Designing a nanobody against a FeoA domain protein

How can a binder grip a surface that mixes oily side chains, flexible arginines and exposed backbone? Burying nonpolar groups is favorable, but polar groups stripped of water need new partners. This site on a FeoA domain protein from Planctomycetota poses that problem across helices, strands and loops.

Target sequence: MSLIENMNARDAENPSAQPTARGPDVPLSGVAPGQEVILTSISGGRQLQHRLTEMGLVRGSRFRVIANAHRGPFIVSVKDTRLALGRGVVHKILVREFPE

Starting nanobody sequence: QVQLQESGGGLVQAGGSLRLSCAASGSISRIDIMGWYRQAPGKQRELLASISRDGGTYYADSVKDRFTISRDNAKNTVYLQINSLKPEDTAVYYCNSILGRLVVDQDGYWGQGTQVTVSS

A model of the two together, with the target as the first chain:
Amino acid sequence: MSLIENMNARDAENPSAQPTARGPDVPLSGVAPGQEVILTSISGGRQLQHRLTEMGLVRGSRFRVIANAHRGPFIVSVKDTRLALGRGVVHKILVREFPE
Amino acid sequence: QVQLQESGGGLVQAGGSLRLSCAASGSISRIDIMGWYRQAPGKQRELLASISRDGGTYYADSVKDRFTISRDNAKNTVYLQINSLKPEDTAVYYCNSILGRLVVDQDGYWGQGTQVTVSS
């Protein structure tokens, strides 16, 4: 039992050379275009979380902010697919930024 | 609860222009973003342009020098001016709206589409 718990398949899938996100969790609404992030939490209810999951936006998802211009649409890229996110959704998503 | 109706498509010669319209009706007060997509046969639907409630815009790199999105709040209508058209622009063009609490691909509203065909 304990030997299975000590196995770490994630080391085999994610070599140690991959950069890690650093710093505090921040609202997605404040992330600059071009920045790559990892999703850390969603503060909305079950319905919102389920819908984001179907888009591939779950805890641990890596994606990039494409557009966050003042008063403009919020656009992200998830696995090379561009998605527009509603204003009410964006402030409920927390992310951690990767260093540039 | 939101209905979108596209219009303005058609057959046009290369180098020509069209103005696409998307009229929104129903429970429209909660719309946060309106946008234009296109889909050619056998290809994925592609985001072309979006406009937020506050008037800010986004354009895909492939079209940003040729396409212009705008809106008329009094008519609840969003336009896409498409200039310098190429045969590669041939596709069905779709309008989409997103409510403030929703994500485009699951809880947004879509029109039925309008065909744009660009001949050489």

Numbering is sequential along each chain and follows no antibody scheme. Every structure and effect described here is computed rather than measured. Each design is made from, and compared with, the current lead, the best design so far.

Is G56E+Y58G+R101Y likely to make the binder stickier toward the target? No, it is predicted to be less sticky. In the binder's CDR2, Gly56 shares a backbone hydrogen bond with target Arg71, while Tyr58 lies against target Ile66, Ala67, Pro73 and Ile75 and hydrogen-bonds to Arg82. CDR3's Arg101 only grazes the target. The variant cannot be placed reliably, and no one substitution can be blamed.

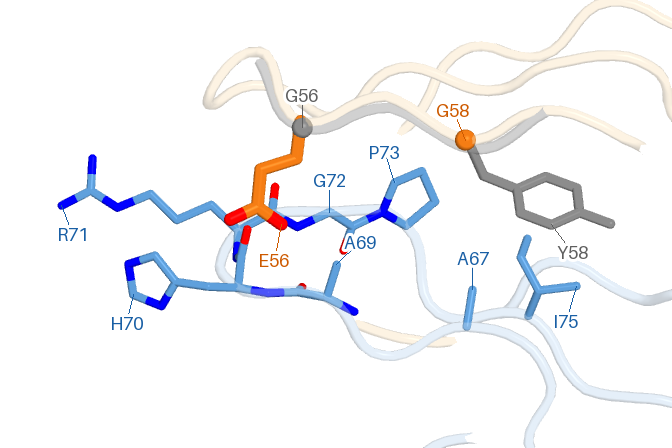
Y58G and G56E are overlaid on the earlier pose near target Arg71, Pro73 and Ile75, with old side chains gray, new ones orange and target residues blue. Throughout, dashed lines are the polar contacts of just the one model drawn; the text follows the consensus of the predictions, so the two can differ.

Does G100L affect how the binder binds the target? It seems to: predicted binding weakens. Gly100 in CDR3 makes a backbone hydrogen bond with target Gly88, and with leucine no clear pose emerges. In this setting, the loop may need glycine's small size or flexibility.

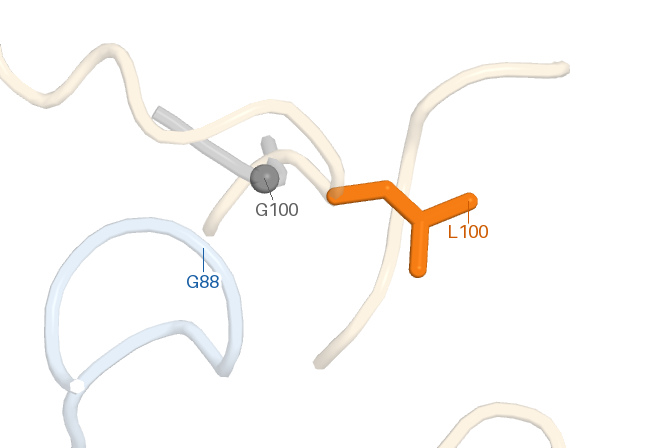
G100L is shown beside target Gly88.

Does the I51T+Y58D+V103I variant bind more tightly than the current lead? No, modelled binding is weaker. Binder Ile51 and Val103 hardly reach the target, whereas Tyr58 covers a nonpolar patch that a charged aspartate would probably suit poorly. With three substitutions and an uncertain pose, that remains an inference.

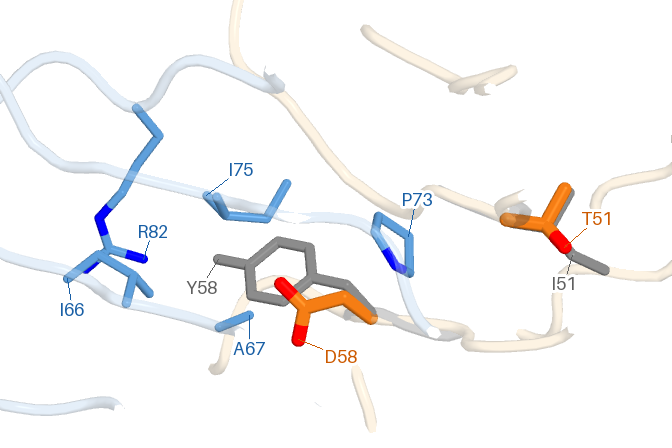
Y58D and I51T are overlaid on the earlier pose near target Ile66, Pro73 and Ile75.

Is D54W+G56M+L99T bad news for binding? Yes, predicted binding suffers. Binder Asp54 and Gly56 both meet target Arg71, while Leu99 in CDR3 skims target Gly86. Bulky, uncharged replacements may fit badly beside the arginine, though there is no dependable pose to confirm it.

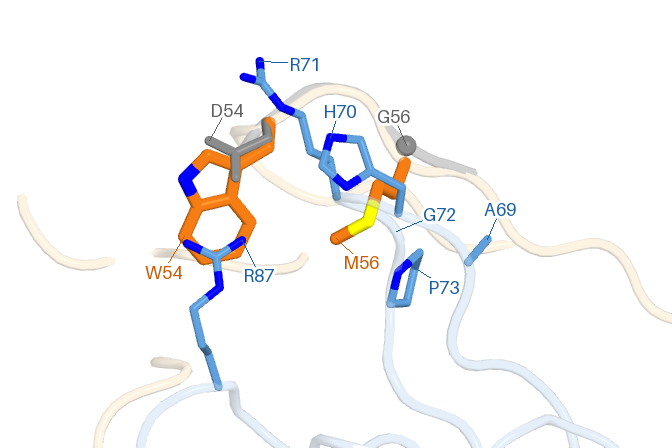
G56M and D54W are overlaid on the earlier pose near target Arg71, Gly72 and Pro73.

If we introduce L102D, should we expect the binder to improve? Yes, a large improvement is expected, and this becomes the current lead. Leu102 in CDR3 only brushes target Val89, and aspartate sits just as lightly against target Gly86 and Val89. The gains lie next door: binder Val103 now meets target Leu48 and forms a backbone hydrogen bond with Gly86, and binder Val104 reaches target Met55. A polar residue here may help the loop seat its nonpolar neighbors.

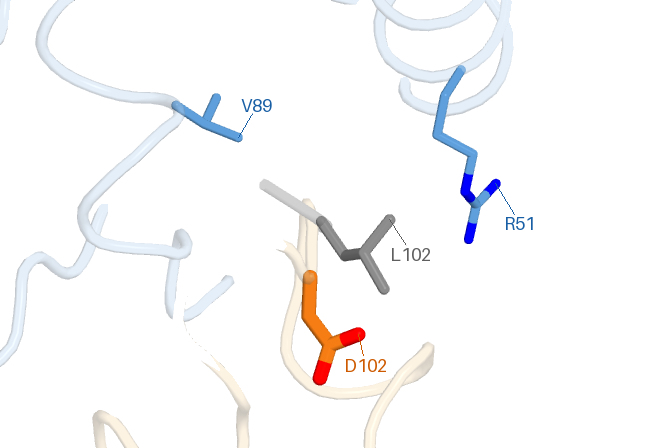
L102D is shown with target Arg51 and Val89.

Is S52R+G100P+D107E likely to make the binder stickier? No, it is predicted to be far less sticky, with no convincing pose. Ser52 in CDR2 hydrogen-bonds to the backbone of target Arg71, binder Gly100 now just grazes target Gly88, and CDR3's Asp107 forms a salt bridge with target Arg51. Arginine's bulk, proline's rigidity or glutamate's extra length could each disturb this fit.

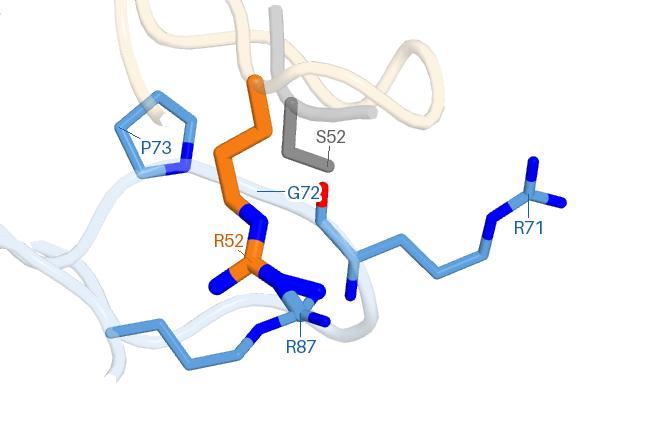
S52R is shown with target Arg71, Gly72, Pro73 and Arg87.

Does L99G+D105Q affect binding? It seems to: predicted binding improves, and both substitutions are carried forward. Binder position 99 has no lasting contact either way. Gln105 in CDR3 keeps aspartate's backbone pairing with target Ala84, adds hydrogen bonds to the backbone of target Arg82 and Ala84, and rests on Leu83, although binder Asp32 loses its bond to target Arg87. Glutamine's longer reach and ability to donate hydrogen bonds plausibly suit this strand, but its effect is not isolated.

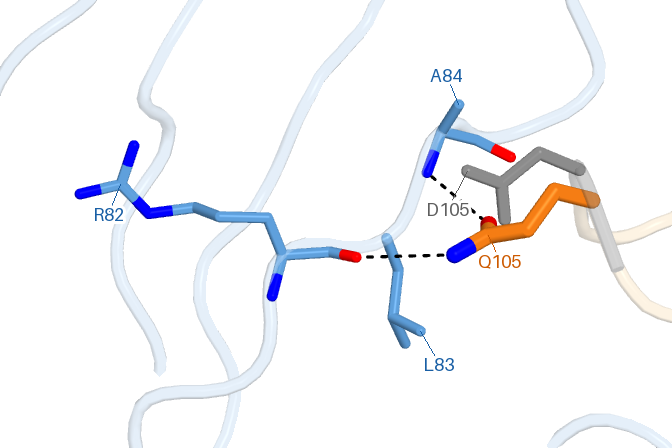
D105Q is shown with target Arg82, Leu83 and Ala84.

Does the Q106V variant bind more tightly than the current lead? No, computed binding is much weaker. Gln106 in CDR3 lightly touches target Arg51, Met55 and Leu83. Valine finds no steady partner, and binder Gln105 loses its hydrogen bonds to target Ala84, suggesting that the cost comes from unsettling a neighbor.

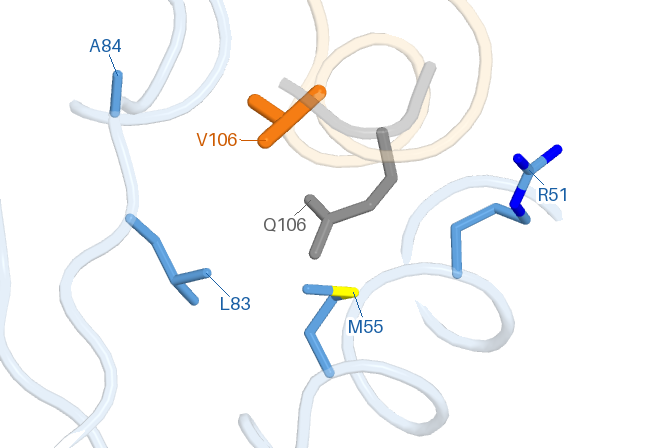
Q106V is shown with target Arg51, Met55, Leu83 and Ala84.

Is S52L+D54L+Q106I bad news for binding? Yes, predicted binding suffers badly, and the binder's placement becomes uncertain. Leucines can supply neither the hydrogen bond from binder Ser52 nor the salt bridge from Asp54, both made to target Arg71. Isoleucine at binder position 106 is branched like valine and may add to the damage.

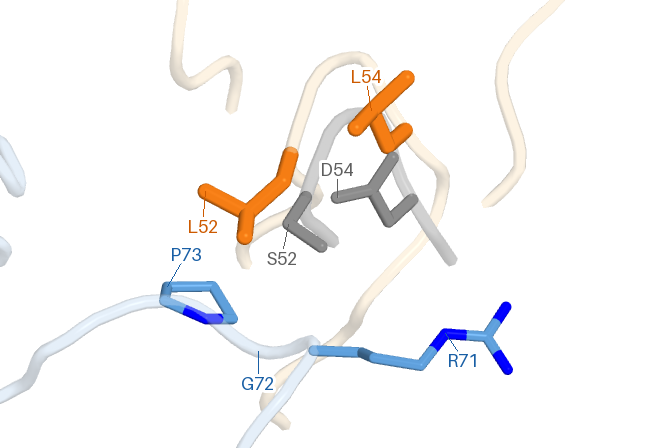
S52L and D54L are shown with target Arg71, Gly72 and Pro73.

If we introduce S50I+Y58R, should we expect an improvement? No, expect a steep decline, with no trustworthy pose. In CDR2, Ser50 sits against target Pro73, and Tyr58 still covers its nonpolar patch and bonds to target Arg82. Isoleucine might crowd the proline, and the new arginine might repel the target's.

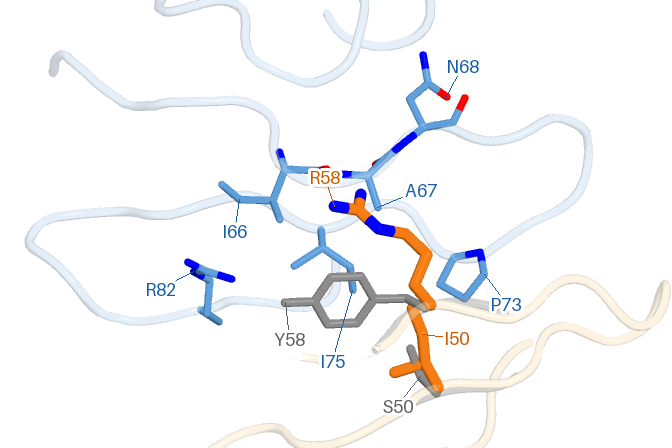
Y58R and S50I are overlaid on the earlier pose near target Pro73, Ile75 and Arg82.

Is Y58I+Q105D likely to make the binder stickier? No, it is predicted to be much less sticky. Binder Ile58 touches target Ala67, Pro73 and Ile75 but lacks tyrosine's hydrogen bond to Arg82. Binder Asp105 retains backbone pairing with target Ala84 but not glutamine's side-chain bonds. Either loss could matter.

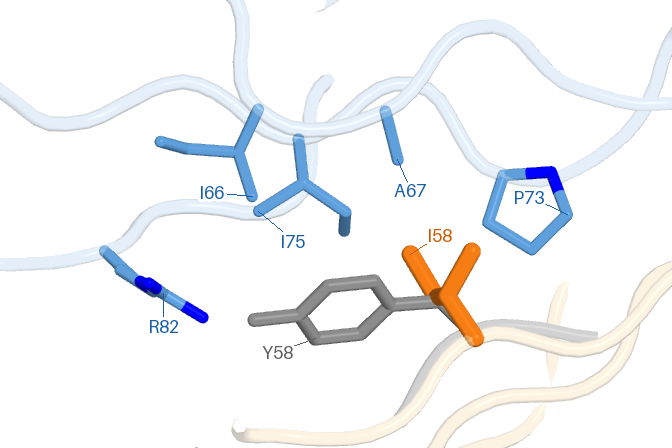
Y58I is shown with target Ile66, Ala67, Pro73, Ile75 and Arg82.

Does I98L+G100L+Q106V affect binding? It seems to: modelled binding improves, making this the current lead. The pose shifts, and all three CDR3 positions engage more fully. Where Ile98 touches target Ala84, Leu98 also reaches target Pro73, Leu85 and Gly86. Binder Leu100 forms backbone hydrogen bonds with target Gly88 and Val89. Binder Val106 nestles against target Ile75, Arg82, Leu83 and Ala84, pairing with the Arg82 backbone. In CDR1, Asp32 gains a salt bridge to target Arg87, while CDR2's Ser52 releases target Arg71. G100L and Q106V each hurt alone in earlier leads, so their fit probably depends on the new arrangement.

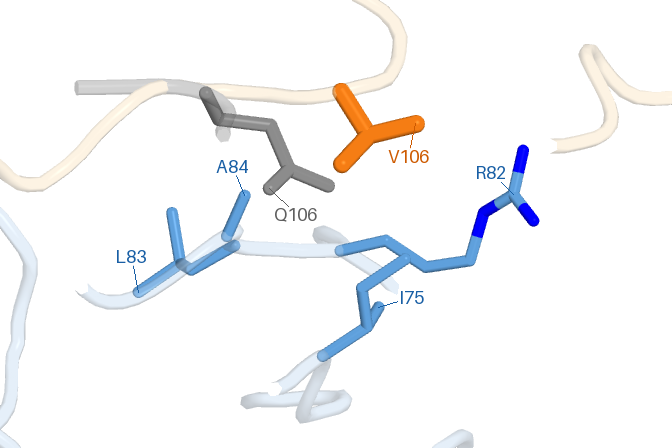
Q106V is shown near target Ile75, Arg82, Leu83 and Ala84, with the old binder laid onto the new pose.

Does the L98V variant bind more tightly than the current lead? No, predicted binding is far weaker. Of leucine's partners, valine keeps only target Leu85, and the binder changes position. Both side chains are nonpolar, so length and shape seem to matter here.

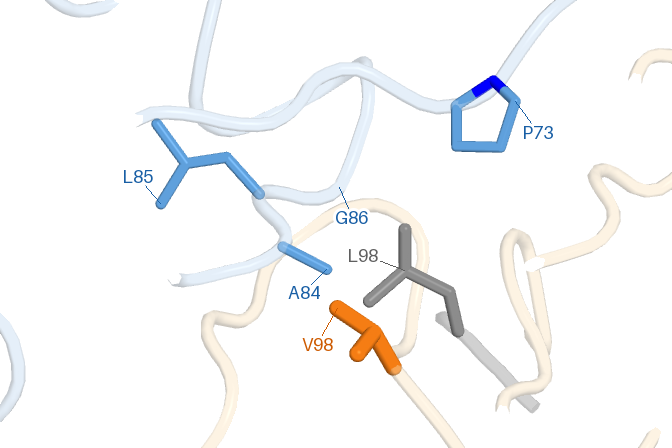
L98V is shown with target Pro73, Ala84, Leu85 and Gly86.

Is V104Y bad news for binding? Yes, computed binding suffers greatly. Val104 in CDR3 pairs its backbone with target Ala84, whereas tyrosine lies against target Met55 without that bond. The pose moves, and binder Ile33 leaves target Gly72 and Arg87. The large ring may pull the loop off the strand.

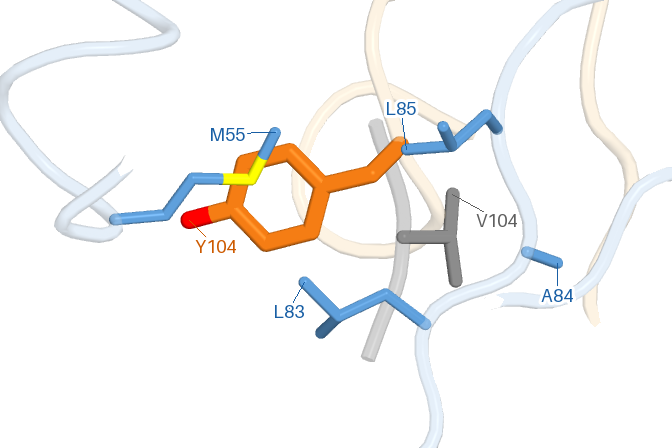
V104Y is shown with target Met55, Leu83, Ala84 and Leu85.

If we introduce T57V+D102Y+V106E, should we expect an improvement? No, expect a large decline. Position 57 in CDR2 stays peripheral as the pose shifts. Binder Tyr102 loses the backbone bond that Asp102 now makes to target Gly86, and binder Glu106 leaves valine's strand contacts for target Met55. A charge may be unwelcome in valine's largely nonpolar niche, though the effects cannot be separated.

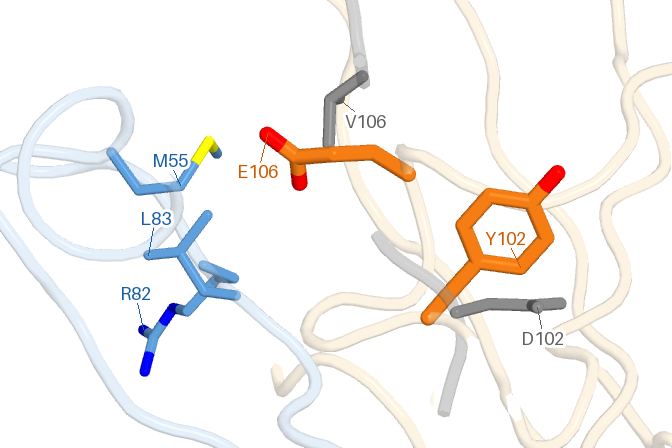
V106E and D102Y are shown near target Met55, Arg82 and Leu83, with the old binder laid onto the new pose.

Is S50G+R101K+D102N likely to make the binder stickier? No, it is predicted to be far less sticky. Binder position 50 remains marginal. Lys101 lacks Arg101's backbone bond to target Arg51, and Asn102 lacks Asp102's to target Gly86. Even similar side chains may alter how a loop presents its backbone.

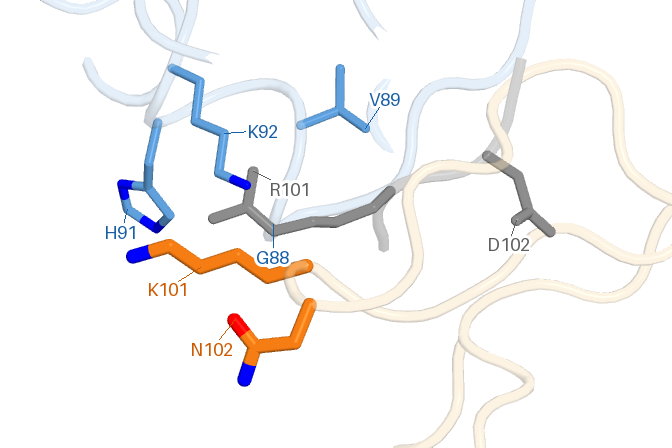
D102N and R101K are shown near target Gly88, Val89 and Lys92, with the old binder laid onto the new pose.

The best design overall carries I98L+L99G+G100L+L102D+D105Q+Q106V. It has a confidently modelled interface and is predicted to bind far better than the starting nanobody.

Final sequence: QVQLQESGGGLVQAGGSLRLSCAASGSISRIDIMGWYRQAPGKQRELLASISRDGGTYYADSVKDRFTISRDNAKNTVYLQINSLKPEDTAVYYCNSLGLRDVVQVDGYWGQGTQVTVSS

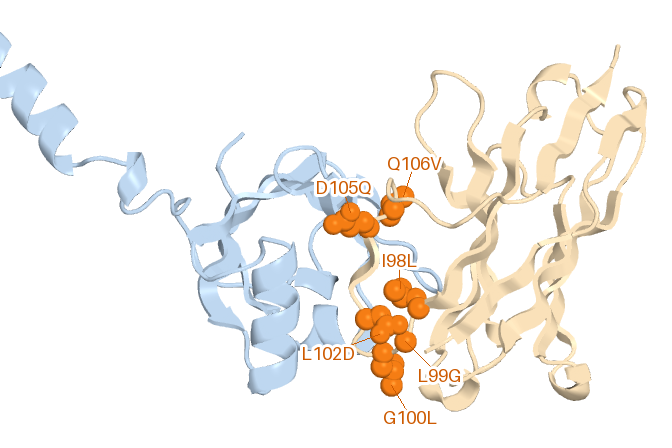
The whole final complex is shown with the target pale blue, the binder pale orange and side chains that differ from the start as orange spheres.

The predictions favor a CDR3 whose backbone, at positions 100, 102, 104 and 106, hydrogen-bonds along the target from Arg82 to Val89. In that pose they favor leucine's reach at binder position 98, aspartate at 102, compact valines at 103, 104 and 106, and probably glutamine at 105, though several of these are judged only in combination. Acidic binder residues Asp32 and Asp107 pair with target Arg87 and Arg82, respectively, while nonpolar binder Ile33 covers target Gly72 and Pro73.

On the binder, the predictions argue against shortening Leu98, a bulky ring at 104 and, less directly, a charge at 106. Every design that alters CDR2, including each replacement of Tyr58, fares worse, although always with several substitutions at once. These preferences depend on context, since a substitution that fails alone can belong to a better design when its neighbors change too.